# Editing an antibody Fv against an ASCH domain-containing protein

The binder covers a patch of an ASCH domain-containing protein from Bacillota where a helix and the loop after it lie beside several strands. This surface mixes tyrosines and valines with lysines and acidic side chains. Every structure and binding outcome described here is a computational prediction, not a measurement.

Target sequence: MIIIKVNEVPNSKESLKARVRRAWRMNVDRLYNQEELAAVYRGEILEVYKIISYKKDEQRPDRVAFELEEISSQLKGKKIIYKTANPATILDVTDLVFV

Starting Fv: VH: EVQLVQSGAEVKKPGESLKISCKGSGYPFARHYVGWVRQMPGKGLEWMGMIHPEFSLIRYSPSFQGQVTISADKSITTAYLQWSSLKASDTAMYYCARPPTGLRKGDVVPWGQGTLVTVSS VL: DIVMTQTPLSSPVTLGQPASISCRSSQSIVDTAGNNYLSWLQQRPGQPPRLLIYKASNRASGVPDRFSGSGAGTDFTLKISRVEAEDVGVYYCMQDLNGTITFGGGTKVEIK

Co-folded model of the target and the binder:
Amino acid sequence: MIIIKVNEVPNSKESLKARVRRAWRMNVDRLYNQEELAAVYRGEILEVYKIISYKKDEQRPDRVAFELEEISSQLKGKKIIYKTANPATILDVTDLVFV
Amino acid sequence: EVQLVQSGAEVKKPGESLKISCKGSGYPFARHYVGWVRQMPGKGLEWMGMIHPEFSLIRYSPSFQGQVTISADKSITTAYLQWSSLKASDTAMYYCARPPTGLRKGDVVPWGQGTLVTVSS
Amino acid sequence: DIVMTQTPLSSPVTLGQPASISCRSSQSIVDTAGNNYLSWLQQRPGQPPRLLIYKASNRASGVPDRFSGSGAGTDFTLKISRVEAEDVGVYYCMQDLNGTITFGGGTKVEIK
Repeated sequence: MIIIKVNEVPNSKESLKARVRRAWRMNVDRLYNQEELAAVYRGEILEVYKIISYKKDEQRPDRVAFELEEISSQLKGKKIIYKTANPATILDVTDLVFV
Repeated sequence: EVQLVQSGAEVKKPGESLKISCKGSGYPFARHYVGWVRQMPGKGLEWMGMIHPEFSLIRYSPSFQGQVTISADKSITTAYLQWSSLKASDTAMYYCARPPTGLRKGDVVPWGQGTLVTVSS
Repeated sequence: DIVMTQTPLSSPVTLGQPASISCRSSQSIVDTAGNNYLSWLQQRPGQPPRLLIYKASNRASGVPDRFSGSGAGTDFTLKISRVEAEDVGVYYCMQDLNGTITFGGGTKVEIK
């Protein structure tokens, strides 16, 4: 699962998706079979997306952009401990620590 | 309409070069891996490797590393499999396919129709 | 390399009867989230392979309900509840846990 930290809560689902879908520094080799992305604000999971595909970011070609689709998830609304300052990371779901 | 369409059958002699193609349509070609599969006459399937066209990220099976070249041209939505010097043992059917990763419900995972390559003296 | 072993090599079946195909991996192909990276392919005579099942148990688009997949970890099964004439062909399991894909040796399903 990819975890994306946001510094503020966007006004809509469309704005949240637009904020989290693009311009992330990631090792593309690690993206194979990464199927879900969670948007997190101050430890709270705001949304979970299915990752449909990925490409080079149009404005930042050294970064990754995702094609995302909202999905139902039991994780939505839960709070997690996020131990790294990195705004984008790859974690196993079983490594999530809930509060 | 999601399709992979391969180039036609080839009859070659040992030592000749060859480049076969796999054209994708009906989906965002550059954003998805395309893989190559060999099937020798009367045998099973062998995975050769794959490419992510957007990143030119290539992964070869160990058995095929250094034996073939996988490439893509995303501007014409086409992946390629290439030999610099064919051997008689390269006689096989070759398929291209999308691996089943990142699937949504209802997605089509295409296989090409195959390209028969015959290498004989 | 993860070795995929299929049994049986050949499965002659009477029309309308069930068929069961086993696939065993040399190491676990499940991730820590419980995803099993196992697919089943069907190759009818003279045709390219097609995807039947992905992630061990999900039917691909257009695949009839008589096909079902089960299993986890290292042991997987494809079942055909009632074999039809169009089901004749060779079935392959395939793993793609880390993008290094390997296939089973294949199982030929044929009508008695």

Numbering is sequential along each chain and follows no antibody scheme. Binder residues are marked VH or VL, and unmarked residues belong to the target.

## VH Leu57 to Lys

In CDR-H2, VH Leu57 rests against Val28 and Asp29 of the target helix. The edit to Lys is predicted to be harmless, and the starting design remains the running best. Lysine keeps both contacts and forms a salt bridge with Asp29, perhaps too exposed to water to add much.

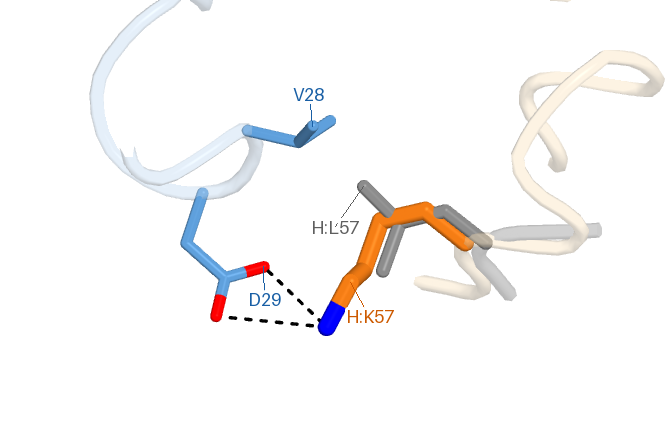
VH Leu57 to Lys beside Val28 and Asp29, with the old side chain gray, the new one orange and target residues blue. In every panel, a dashed line is a polar contact in that particular model; only those that persist from model to model count as bonds in the text.

## VL Ala33 to Phe and VL Asn98 to Ala

VL Ala33 in CDR-L1 touches Val93, while VL Asn98 in CDR-L3 only grazes Tyr32. This mutant ranks about level with the running best and is not kept. The phenylalanine reaches Met1 as well as Val93, and the new alanine stays peripheral. Either both edits matter little or their effects cancel.

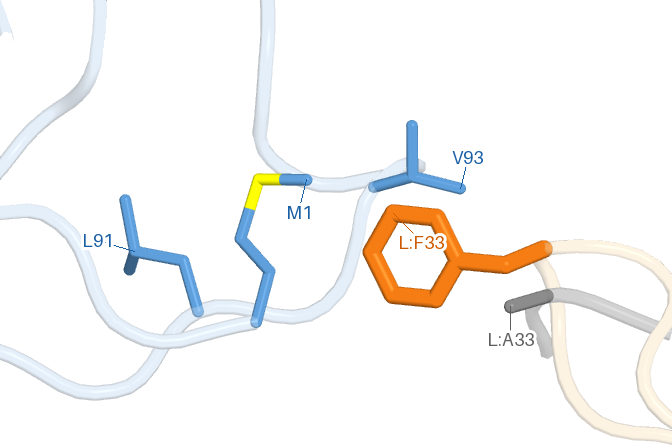
VL Ala33 to Phe with Met1, Leu91 and Val93.

## VH Glu54 to Asp

VH Glu54 in CDR-H2 lies against Lys55 and Lys56 and hydrogen-bonds to the Lys56 backbone. Shortening it is predicted to be helpful, and this mutant becomes the running best. Aspartate makes the same contacts, so they do not explain the gain. A less flexible acid may hold the same bond at a lower entropic cost.

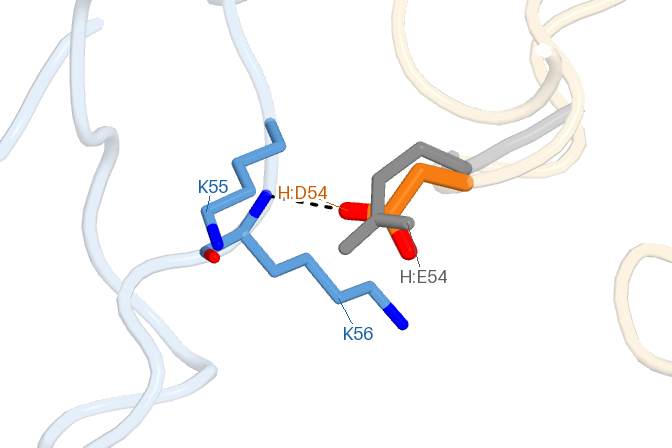
VH Glu54 to Asp with Lys55 and Lys56.

## VH Pro99 to Ser and VL Tyr37 to Arg

VH Pro99 in CDR-H3 brushes Tyr32. VL Tyr37 in CDR-L1 leans on Asn33 and hydrogen-bonds to its backbone and to Glu35. The double mutant ranks higher, and both edits are carried forward.

The arginine lies against Glu35, which also gains a hydrogen bond from the VH Gly102 backbone, while the serine only skims Tyr32 in this model. A positive charge plausibly suits Glu35, and removing proline may let CDR-H3 settle, but neither edit can be credited alone.

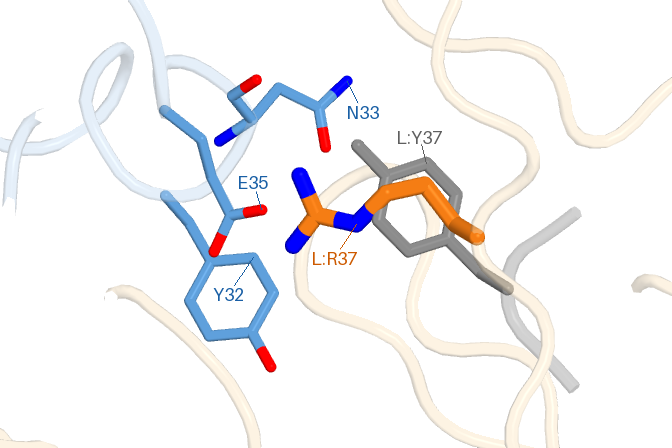
VL Tyr37 to Arg with Tyr32, Asn33 and Glu35.

## VH Met50 to Thr and VL Gly99 to Asp

Both positions border Tyr32: VH Met50 presses against it from CDR-H2, and VL Gly99 just reaches it from CDR-L3. Together the edits are predicted to be very harmful and are dropped. The Fv can no longer be placed reliably on the target. Lost methionine packing or a carboxylate crowded near the ring could be responsible.

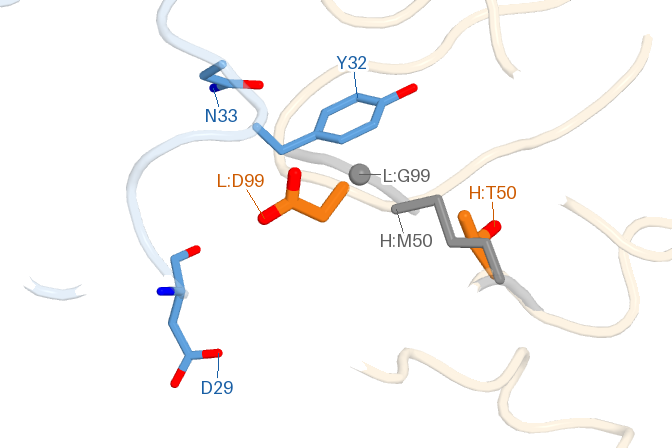
VH Met50 to Thr and VL Gly99 to Asp, overlaid on the earlier pose with Asp29, Tyr32 and Asn33.

## VH Phe55 to Gln

The CDR-H2 ring of VH Phe55 nestles among Val28, Tyr54, Lys55 and Lys56. With glutamine, the mutant ranks far lower and is discarded. No trustworthy bound arrangement emerges. A flexible amide probably cannot replace a broad nonpolar face spanning helix and strand.

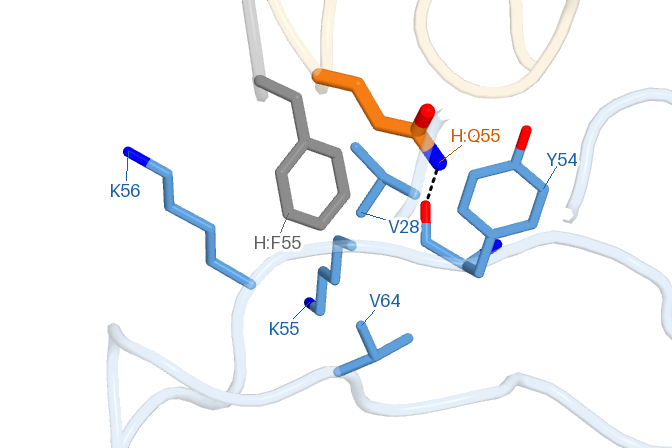
VH Phe55 to Gln with Val28, Tyr54, Lys55, Lys56 and Val64.

## VH Asp54 to Glu and VL Thr32 to Ser

VH Asp54 contacts Lys55 and Lys56. In CDR-L1, VL Thr32 touches Asp92, hydrogen-bonds to Gln34 and the Met1 backbone, and pairs backbone to backbone with Val93. The combination is predicted to be harmful, so the running best stands.

Both positions keep their hydrogen bonds, though the serine loses Asp92. Glutamate is the likelier cause, since it undoes an edit that ranks higher on its own.

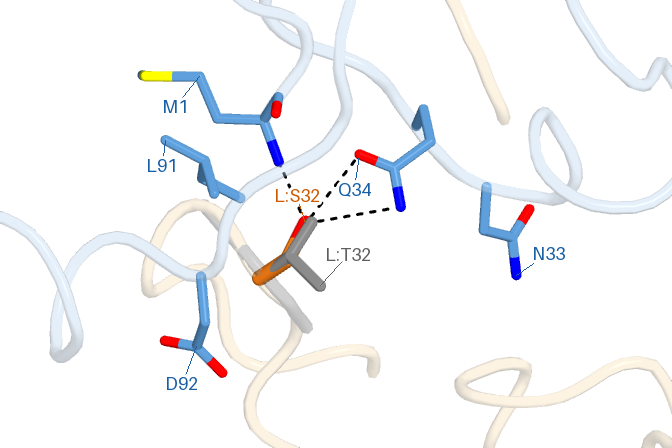
VL Thr32 to Ser with Met1, Gln34 and Asp92.

## VL Lys55 to Ile

VL Lys55 in CDR-L2 forms a salt bridge with Glu35 but also sits near the like charge of Lys50. The isoleucine mutant ranks far lower and is not kept. The new side chain finds no stable partner, and the Fv shifts on the target. The attraction to Glu35 seems to outweigh any repulsion from Lys50.

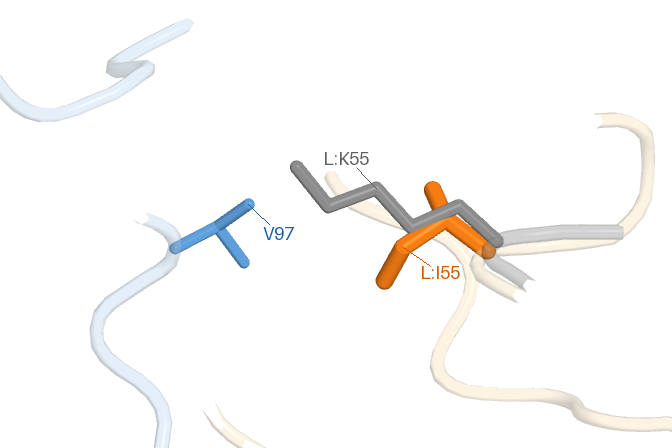
VL Lys55 to Ile with Val97, the earlier binder overlaid on the mutant's pose.

## VH Pro100 to His

VH Pro100 in CDR-H3 makes only glancing contact with Tyr32 and Glu35. Histidine is predicted to be harmless, leaving the running best unchanged. It makes no lasting target contact, which suggests that this side chain contributes little directly.

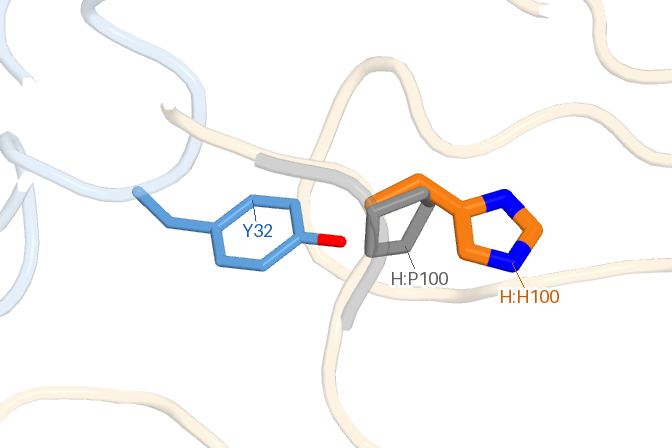
VH Pro100 to His with Tyr32.

## VL Thr32 to Ser alone

VL Thr32, which contacts Met1, Gln34, Asp92 and Val93, now changes by itself. The mutant ranks about the same and is not adopted. Serine retains all these contacts, so the threonine methyl looks dispensable. This strengthens the case against VH Glu54 in the earlier pair.

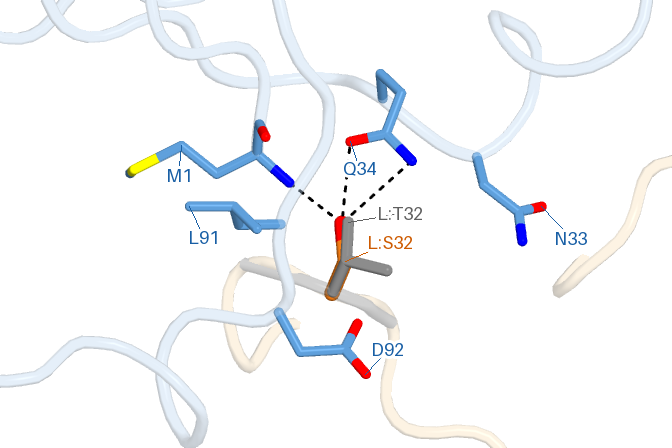
VL Thr32 to Ser beside Met1, Asn33, Gln34, Leu91 and Asp92.

## VH Phe55 to Tyr and VH Gly102 to Lys

VH Phe55 covers Val28 and the stretch from Tyr54 to Lys56, while VH Gly102 in CDR-H3 bonds to Glu35 through its backbone. This pair is predicted to be strongly harmful, and neither edit is kept.

The tyrosine preserves the ring contacts and adds a hydrogen bond to the Lys55 backbone. The lysine bonds to the backbones of Leu31, Tyr32 and Gln34 and lies against Ile51, Ile52 and Tyr54. Burying a charge or a hydroxyl may cost more than these bonds repay, but the two effects cannot be separated.

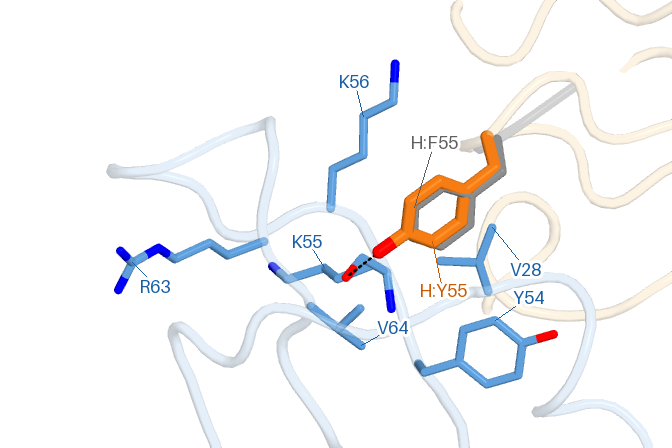
VH Phe55 to Tyr with Val28, Tyr54, Lys55 and Lys56.

## VL Thr32 to Phe

The small polar side chain of VL Thr32 bonds to Gln34 and the Met1 backbone. Phenylalanine ranks lower and is set aside. It touches Ile90 and Asp92 and keeps the backbone pairing with Val93, but loses the bonds to Met1 and Gln34. Since serine is tolerated, the hydroxyl or small size probably matters here.

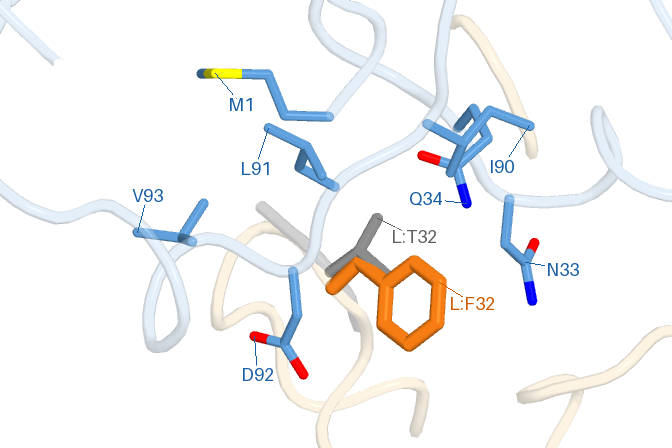
VL Thr32 to Phe with Met1, Gln34, Ile90, Asp92 and Val93.

## VH Arg31 to Tyr

VH Arg31 in CDR-H1 forms a salt bridge with Glu67 while lying against Ser53 and the positively charged Lys55. Tyrosine is predicted to be helpful and joins the running best.

The ring rests on Lys55, and nearby VH His32 gains contact with Ile52 as VH Tyr33 hydrogen-bonds to Tyr54. Relief of charge repulsion, with an aromatic face against the lysine's carbon chain, likely outweighs the lost salt bridge.

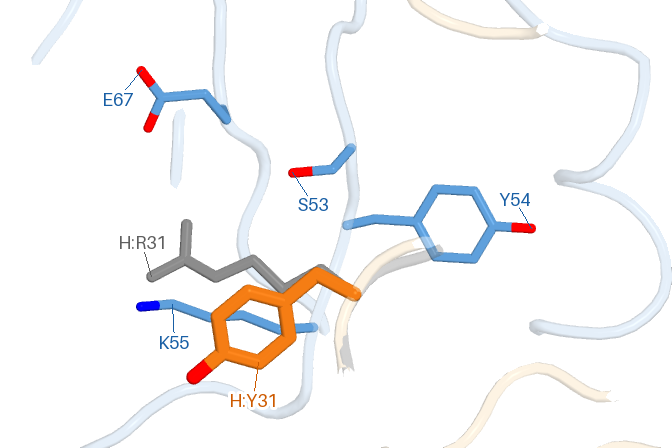
VH Arg31 to Tyr with Ser53, Tyr54, Lys55 and Glu67.

## VL Ala33 to Val

In the running best, VL Ala33 now touches Glu36. Valine leaves the ranking essentially unchanged and is not retained. It also reaches Met1 and Val93, but the VH Gly102 bond to Glu35 disappears, possibly offsetting the added packing.

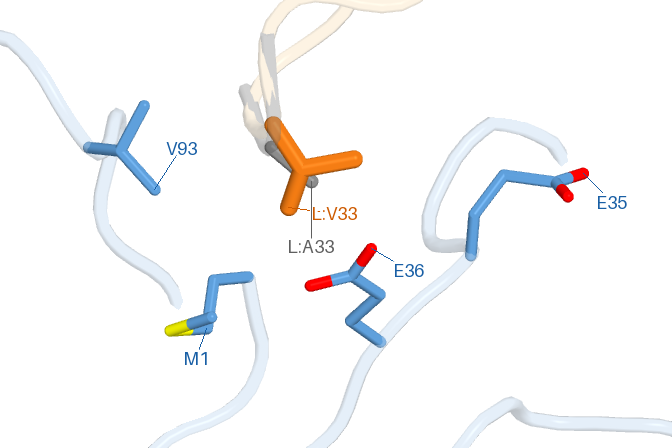
VL Ala33 to Val with Met1, Glu35, Glu36 and Val93.

## VL Thr32 to Ser alongside VH Tyr31

VL Thr32 still meets Met1, Gln34, Asp92 and Val93. In this background too, serine is predicted to be harmless, and the running best keeps threonine. The Asp92 contact goes but the hydrogen bonds persist, again suggesting that they matter more than the methyl.

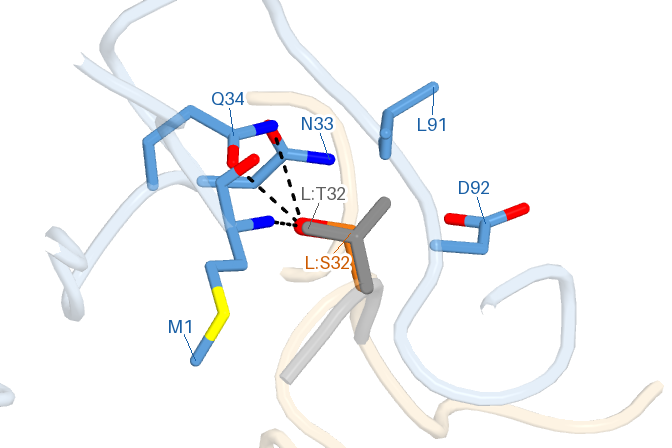
VL Thr32 to Ser near Met1, Gln34 and Asp92.

## VL Ala33 to Asn

This edit puts an amide where the VL Ala33 methyl meets Glu36. The mutant ranks on a par with the running best and is not carried forward. Asparagine touches Glu35 and Glu36 and bonds to the backbones of Met1, Asn33 and Glu36, while VH Gly102 and VL Arg37 lose hydrogen bonds. As with valine, the interface seems to trade contacts without net gain.

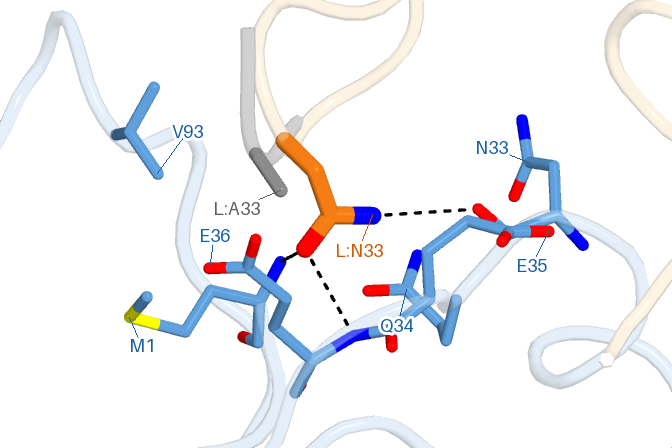
VL Ala33 to Asn with Met1, Asn33, Glu35 and Glu36.

## VH Tyr33 to Phe

VH Tyr33 in CDR-H1 sits against Tyr32 and hydrogen-bonds to Tyr54. Removing its hydroxyl is predicted to be harmless, and the running best stays as it is. Phenylalanine loses the bond but keeps the Tyr32 contact, so the ring appears to be the useful part.

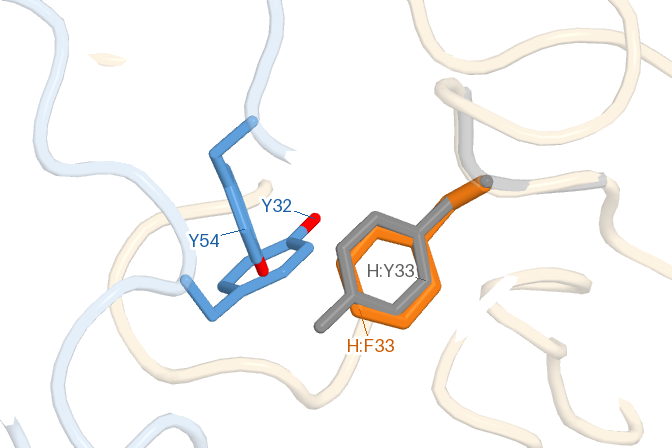
VH Tyr33 to Phe with Tyr32 and Tyr54.

## The resulting design

The overall best carries VH Arg31 to Tyr, VH Glu54 to Asp, VH Pro99 to Ser and VL Tyr37 to Arg. It ranks far higher than the start, and its interface is modelled with confidence. In this model, VH Ser99 hydrogen-bonds to Tyr32 and VL Arg37 forms a salt bridge with Glu35.

Final Fv: VH: EVQLVQSGAEVKKPGESLKISCKGSGYPFAYHYVGWVRQMPGKGLEWMGMIHPDFSLIRYSPSFQGQVTISADKSITTAYLQWSSLKASDTAMYYCARSPTGLRKGDVVPWGQGTLVTVSS VL: DIVMTQTPLSSPVTLGQPASISCRSSQSIVDTAGNNRLSWLQQRPGQPPRLLIYKASNRASGVPDRFSGSGAGTDFTLKISRVEAEDVGVYYCMQDLNGTITFGGGTKVEIK

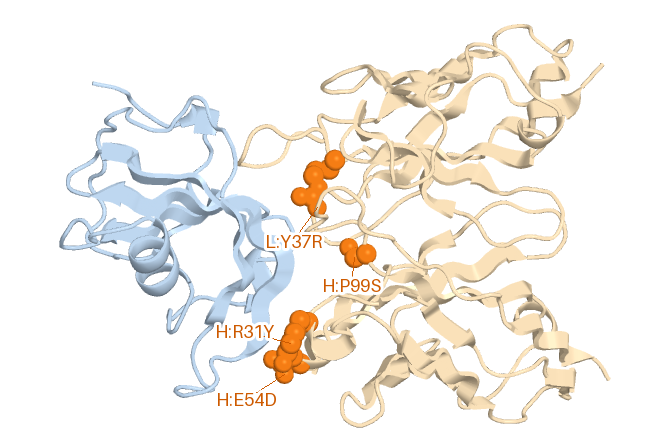
The whole final complex, with the target pale blue, the binder pale orange and side chains that differ from the start as orange spheres.

## What this target wants from a binder

Along the strand from Ser53 to Lys56, the predictions favor phenylalanine at VH 55, the shorter acid at VH 54, and tyrosine over arginine at VH 31. Around Glu35 they favor positive charge, most clearly lysine at VL 55. Arginine at VL 37 is supported only jointly with serine at VH 99. Tyr32 is covered by VH Met50 and an aromatic ring at VH 33, while Met1 and Gln34 are suited by a small hydroxyl side chain at VL 32.

VH 57, VH 100 and VL 33 tolerate the replacements tried without predicted gain. The predictions disfavor glutamine at VH 55, isoleucine at VL 55 and a bulky ring at VL 32. Both double mutants that put a charge in place of a glycine, at VH 102 or VL 99, rank far lower, although their partner edits may be responsible. Extra contacts alone are a poor guide to predicted affinity on this surface.